Student: A tryptophan sits on a helix at this site, among histidines and arginines. The target is an MmcQ/YjbR family DNA-binding protein from Acidobacteriota: MMNAEHFRRIALQMEGAIEGAHMGHPDFRVNGRIFATLHPDLQRGMVKLTPEQQQRFTRENPEMFVPESGAWGRQGCTRVRLDLVGEDALGETITLAWQNTTRKNVVGQAKPKRKTRSIPPSPKR

The starting minibinder has 83 residues: DDDDDGDFSEIMLDYIAAMDRIADDGRDPGDKRKAAKKMRRYLRDFQRYQREMPDEEEEDRESRREAKRVYKVFAKKIKILRQ

The two are predicted to dock like this:
């Protein structure tokens, strides 16, 4: 069983992660983009997965992973029941969200010229 | 409009509900200025969220449609709160 402090700790371990908030929702950002949030009730988190990743986690564990409603959910944003999720699954989904957000900054631009460090690879089986 | 509320993100509905509650608080004449100030603070918070949540290069038409609903509520409610 996880809680909001576990979620916060894992999110802040991601390289470049900074904690902020909007409307009482703690959020976690990298390069100015949100990759994860906490609900104000501190019992649910949200991670920005790809639609394919979302489908996998919601199919395998529908009690703990539920798509966000509306446009965000259709883009892959996924709610996490912290009282149900295990540490490994929470860590994996937060890591994927961070990777997706950092990869999207690089992939979305035709001119990645600031630092030529290696681009984090997308996980694949 | 006859939109299905089930299509909106929870956070967008939260912004709308907060703005509605703030406007209700401002029905009393002595509270209008305080309510208007609080409403503008929530709008600024929403604008910040809109910049940080979506990827600006991604086709985000649906989320923009949802955001437009929040802006419409703000415009309607702030107009009521002004004298």
């Amino acid at each position: 069983m996880m809680n909001a402090e576990h979620f916060r700790r894992i999110a802040l371990q991601m390289e470049g992660a900074i904690e902020g908030a909007h409307m009482g929702h703690p959020d976690f950002r990298v390069n100015g983009r949100i990759f994860a949030t906490l609900h104000p009730d501190l019992q649910r988190g949200m991670v920005k997965l790809t639609p394919e990743q979302q489908q996998r986690f919601t199919r395998e564990n529908p009690e703990m992973f539920v798509p966000e409603s509306g446009a965000w959910g259709r883009q892959g944003c996924t709610r996490v029941r912290l009282d149900l999720v295990g540490e490994d699954a929470l860590g994996e989904t937060i890591t994927l969200a961070w990777q997706n957000t950092t990869r999207k900054n690089v992939v979305g631009q035709a001119k990645p010229k600031r630092k030529t460090r290696s681009i984090p690879p997308s996980p694949k089986r | 409009d006859d939109d299905d509320d089930g299509d909106f993100s929870e956070i967008m509905l939260d912004y709308i509900a907060a703005m509605d509650r703030i406007a209700d608080d401002g029905r009393d004449p002595g509270d209008k200025r305080k309510a208007a100030k609080k409403m503008r603070r929530y709008l600024r918070d929403f604008q910040r969220y809109q910049r940080e949540m979506p990827d600006e290069e991604e086709e985000d038409r649906e989320s923009r449609r949802e955001a437009k609903r929040v802006y419409k509520v703000f415009a309607k409610k702030i107009k009521i709160l002004r004298q």

How are changes to the binder judged?

Tutor: Each step is compared with the reference, the best design so far. All structures and outcomes here are computed, not measured.

Student: What comes of tryptophan in place of Tyr42 and phenylalanine in place of Glu66?

Tutor: A predicted loss. Tyr42 rests against the target's Met23, and Glu66 hydrogen-bonds to the backbone of its Ala71. The variant cannot be placed reliably, so its contacts are unknown.

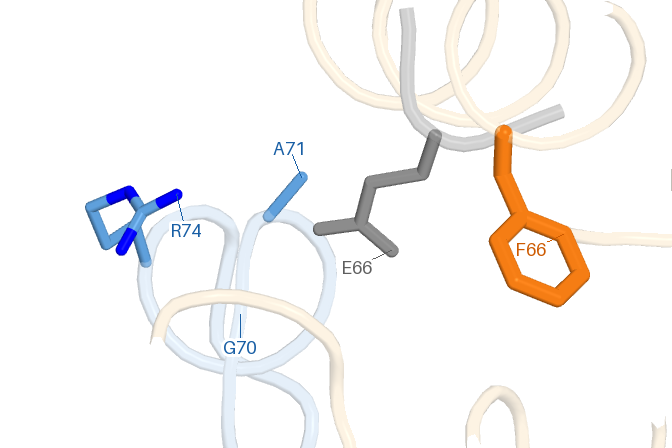
Phenylalanine (orange) in place of Glu66 (gray), overlaid on the reference pose near target Ala71 and Arg74 (blue). The close-ups each come from a single predicted structure, whose polar contacts are dashed; a bond that most other predictions lack is treated as absent in the text.

Student: And leucine in place of Met53, with tryptophan in place of Glu62?

Tutor: That is predicted to weaken binding. Met53 nestles among the target's Ile34, Lys48 and Trp72, while Glu62 pairs with its Arg74. Without a dependable new pose, either change could be responsible.

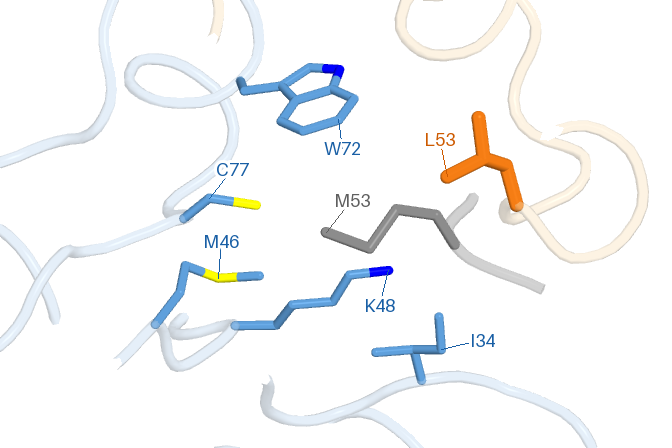
Leucine in place of Met53, near target Ile34, Lys48 and Trp72.

Student: Lysine in place of both Arg48 and Glu52?

Tutor: This variant is predicted to bind more weakly. The target's Arg29 lies near Arg48 and forms a salt bridge with Glu52. Two lysines might repel it, though their placement is uncertain.

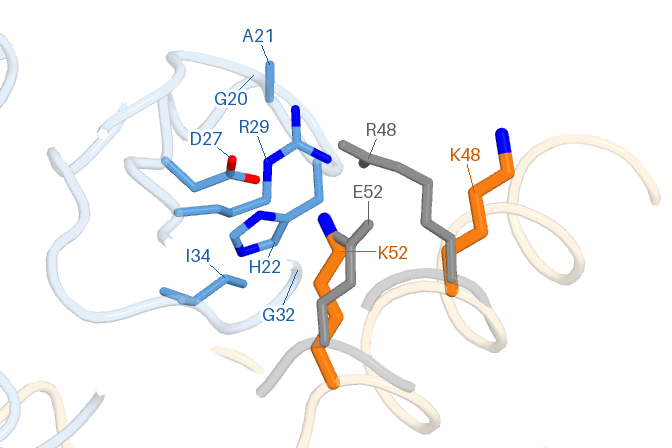
Lysines in place of Arg48 and Glu52, overlaid on the reference pose near target Arg29 and Ile34.

Student: Proline in place of Asp7, glutamine in place of Glu52 and arginine in place of Lys72?

Tutor: A predicted loss, with no trustworthy pose. Only Glu52 has substantial contacts beforehand, including a backbone hydrogen bond with target Ile34, but its effect is not isolated.

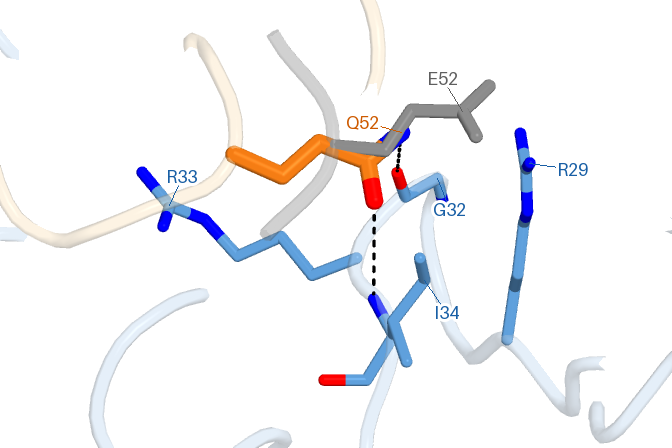
Glutamine in place of Glu52, near target Arg29 and Ile34.

Student: What about serine in place of Glu10 and phenylalanine in place of Pro54?

Tutor: The pair is predicted to strengthen binding and enters the reference. Serine, in the first helix, gives up salt bridges to the target's Arg44 and Arg79 but removes a negative charge beside its Glu68. The loop phenylalanine keeps proline's contact with target Trp72 and also reaches Gln75 and Cys77. Less repulsion or broader packing could explain the gain.

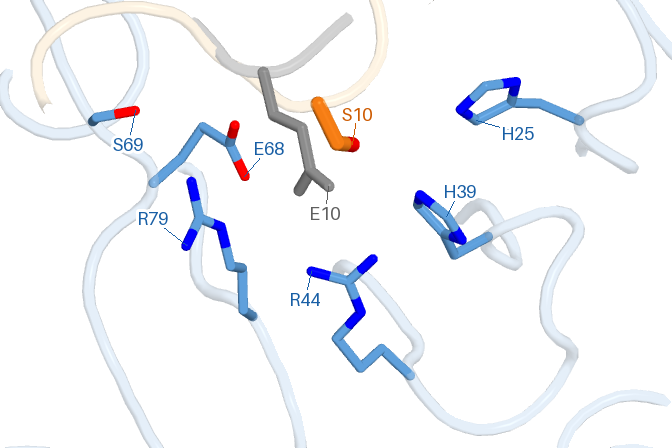
Serine in place of Glu10, near target Arg44, Glu68 and Arg79.

Student: Histidine in place of Ile11, and valine in place of Ser63?

Tutor: A predicted gain, and both carry forward. Histidine keeps isoleucine's contact with target Trp72 and adds Met46. Valine, in the third helix, trades a hydrogen bond to target Gln75 for packing against Ala71 and Trp72, a surface that plausibly suits a nonpolar side chain.

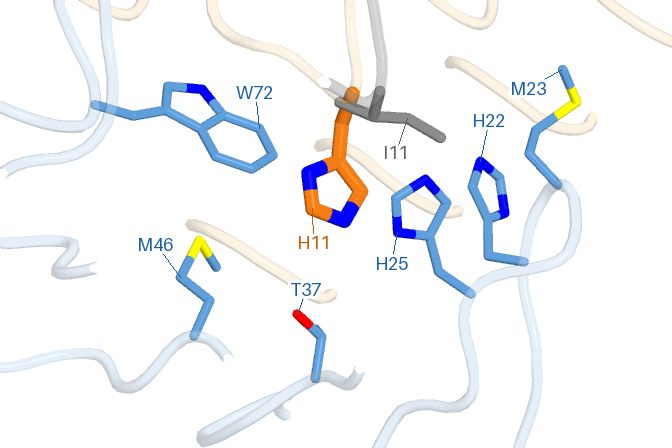
Histidine in place of Ile11, near target Met46 and Trp72.

Student: Aspartate in place of Ser10, and histidine in place of Glu58?

Tutor: Together they are predicted to weaken binding. Aspartate pairs with target Arg79 but returns negative charge beside Glu68. Histidine loses salt bridges to target Lys48 and Lys104. These costs may outweigh the added contacts.

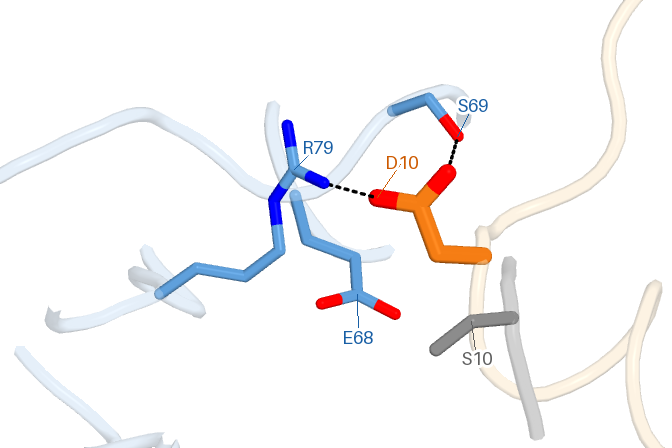
Aspartate in place of Ser10, near target Glu68, Ser69 and Arg79.

Student: Glutamine in place of Asp7, leucine in place of Asp14 and phenylalanine in place of Tyr15?

Tutor: This design is predicted to bind more tightly and becomes the reference. Leucine replaces a hydrogen bond to target His25 with packing against His25, His39 and Pro40. Phenylalanine stays on target Met23 but leaves His22, which the binder's Phe46 now meets. Glutamine only grazes the target, so nonpolar packing seems the likelier explanation.

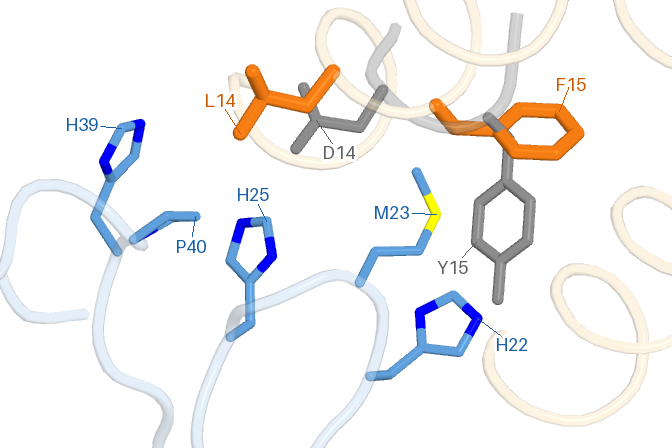
Leucine in place of Asp14 and phenylalanine in place of Tyr15, near target Met23, His25 and His39.

Student: Glutamate in place of Asp45, leucine in place of Glu52 and glycine in place of Asp55?

Tutor: A predicted gain, so all three stay. Leucine loses the salt bridge to target Arg29 but preserves the backbone bond and packing with Ile34. Glycine surrenders bridges to target Arg33 and Lys104, which the binder's Glu57 and Glu59 respectively now contact. Position 45 remains peripheral. Those old bridges appear dispensable here.

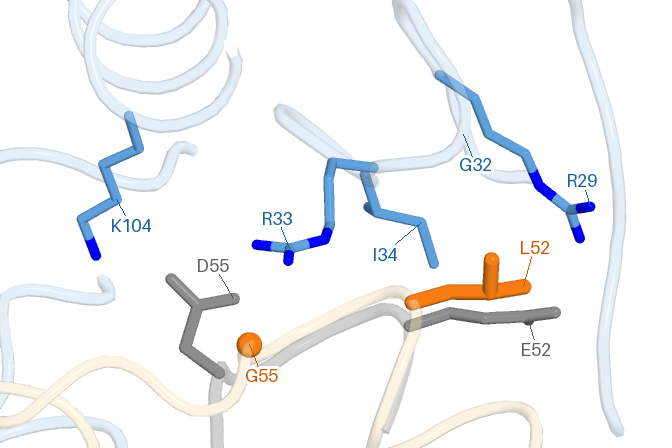
Leucine in place of Glu52 and glycine in place of Asp55, near target Arg29, Arg33 and Ile34.

Student: How about tyrosine in place of Phe8 and glutamate in place of Met12?

Tutor: They are predicted to weaken binding. Both new residues merely brush the target. The cause may be indirect, since the binder's Ser9 and His11 lose hydrogen bonds to target Ser69 and His22.

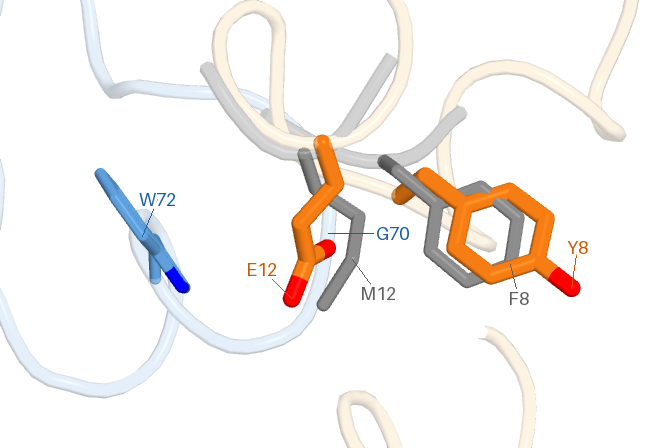
Tyrosine in place of Phe8 and glutamate in place of Met12, near target Gly70 and Trp72.

Student: Proline in place of Asp60, and aspartate in place of Glu62?

Tutor: A predicted loss. Proline touches target Gln75 but forfeits the hydrogen bond there and the salt bridge to Lys104. The shorter aspartate still pairs with target Arg74 but no longer lies against it. Either could matter.

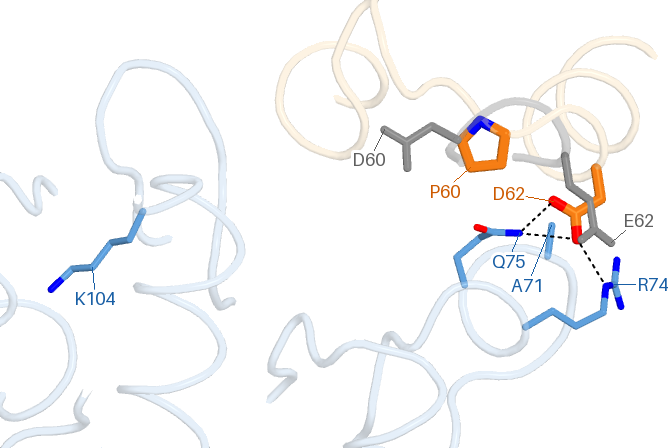
Proline in place of Asp60 and aspartate in place of Glu62, near target Arg74, Gln75 and Lys104.

Student: Glutamate in place of Met12, phenylalanine in place of Tyr49 and aspartate in place of Glu62?

Tutor: The result is predicted to bind more weakly. The first two gain contact with target Trp72, but aspartate scarcely reaches Ala71 and Arg74, losing the salt bridge. Glutamate's extra length may be useful there.

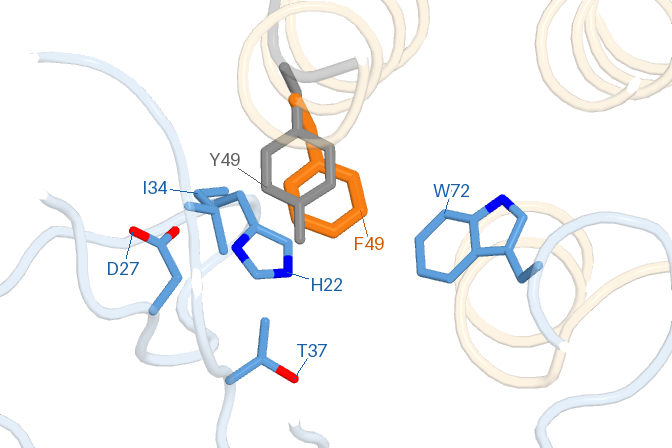
Phenylalanine in place of Tyr49, near target His22, Ile34 and Trp72.

Student: Methionine in place of Arg51, and tyrosine in place of Glu66?

Tutor: A large predicted loss. Position 51 only skims target Arg33 either way. Tyrosine still touches target Ala71 but lacks glutamate's hydrogen bond to its backbone, a plausible but unproven cause.

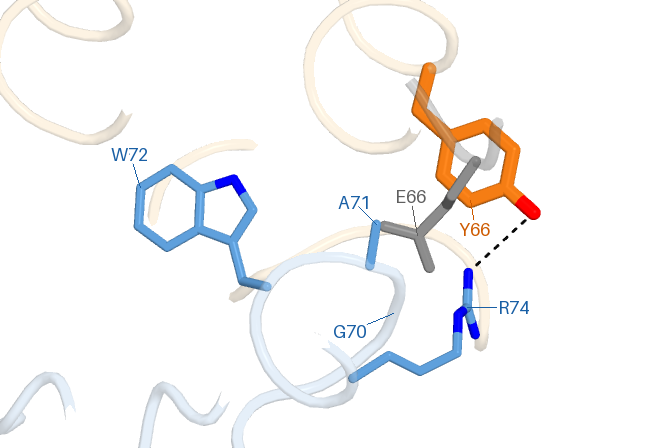
Tyrosine in place of Glu66, near target Ala71 and Arg74.

Student: Valine in place of Met19, phenylalanine in place of Tyr49 and proline in place of Asp60?

Tutor: These are predicted to weaken binding greatly. Position 19 stays off the interface and phenylalanine adds contact with target Trp72, while proline again removes polar links to Gln75 and Lys104. The binder also shifts, bringing its Arg48 near the target's Arg29, where repulsion may add to the cost.

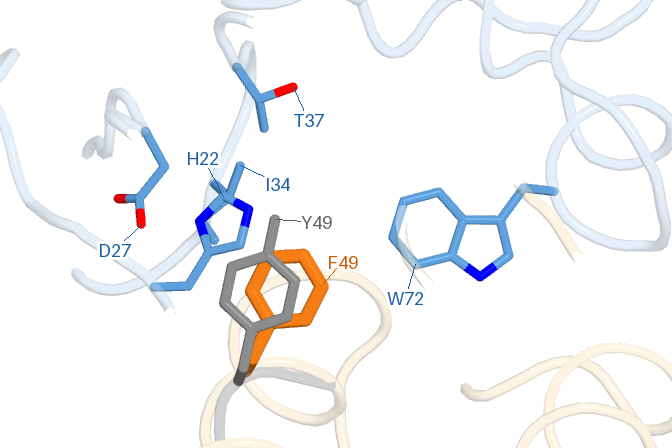
Phenylalanine in place of Tyr49, beside target His22, Ile34 and Trp72.

Student: Isoleucine in place of Phe54, asparagine in place of Glu62 and arginine in place of Glu66?

Tutor: That design is predicted to bind far more weakly. The replaced residues engage the target's Ala71, Trp72, Arg74 and Cys77. Removing a ring and two acids may undo that patch, but no reliable pose shows how.

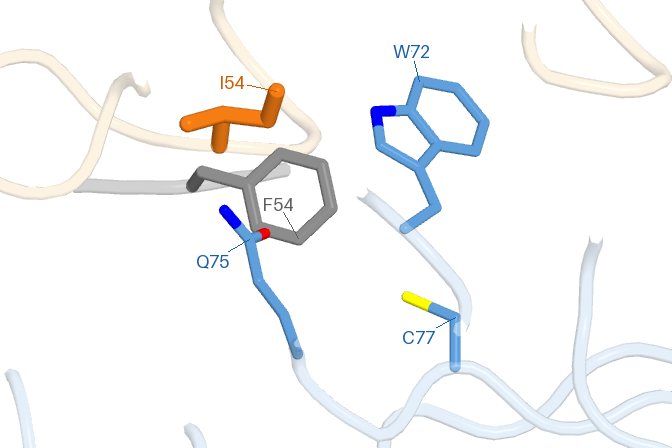
Isoleucine in place of Phe54, near target Trp72, Gln75 and Cys77.

Student: Tyrosine in place of Phe15, serine in place of Glu59 and isoleucine in place of Val63?

Tutor: The predicted loss is large. Tyrosine adds a hydrogen bond to target His22, and isoleucine keeps valine's partners. Serine loses glutamate's hold on target Gln75 and Lys104, a likely contributor, though the bulkier replacements could also matter.

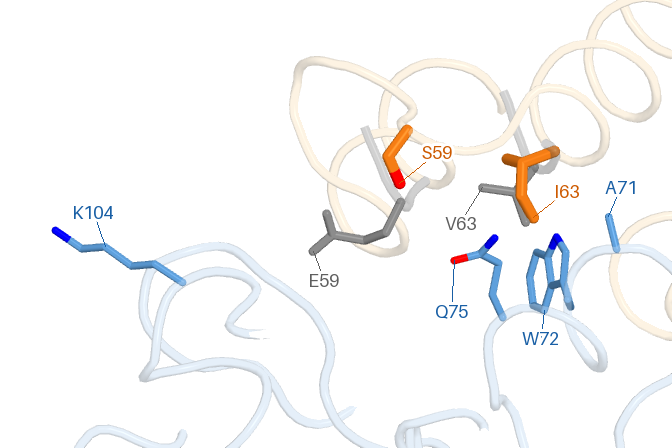
Serine in place of Glu59 and isoleucine in place of Val63, near target Trp72, Gln75 and Lys104.

Student: Which design is best overall?

Tutor: The reference carrying Gln7, Ser10, His11, Leu14, Phe15, Glu45, Leu52, Phe54, Gly55 and Val63. It has a confidently modelled interface and is predicted to bind far more tightly than the start: DDDDDGQFSSHMLLFIAAMDRIADDGRDPGDKRKAAKKMRRYLREFQRYQRLMFGEEEEDREVRREAKRVYKVFAKKIKILRQ

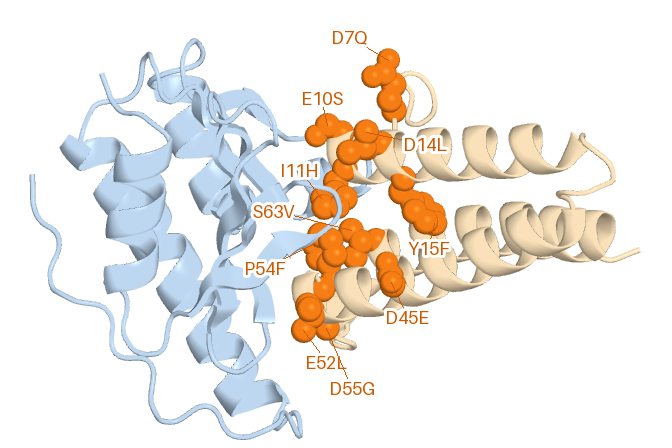
The final complex, with the target pale blue, the binder pale orange and changed side chains as orange spheres.

Student: So what does this target want?

Tutor: The predictions favor nonpolar packing: binder Met53, Phe54 and Val63, joined by His11, around the target's Trp72; Leu14 and Phe15 on its Met23; and Tyr49 and Leu52 on its Ile34. They also favor acids along the third helix, with Glu59 and Asp60 facing target Lys104, Glu62 reaching Arg74, and Glu66 bonding to the Ala71 backbone. Position 10 seems best small and neutral.

Because the changes come in groups, each preference is an inference. The predictions argue against shortening or removing those acids, putting proline at 60, or placing like charges beside the target's Glu68 and Arg29.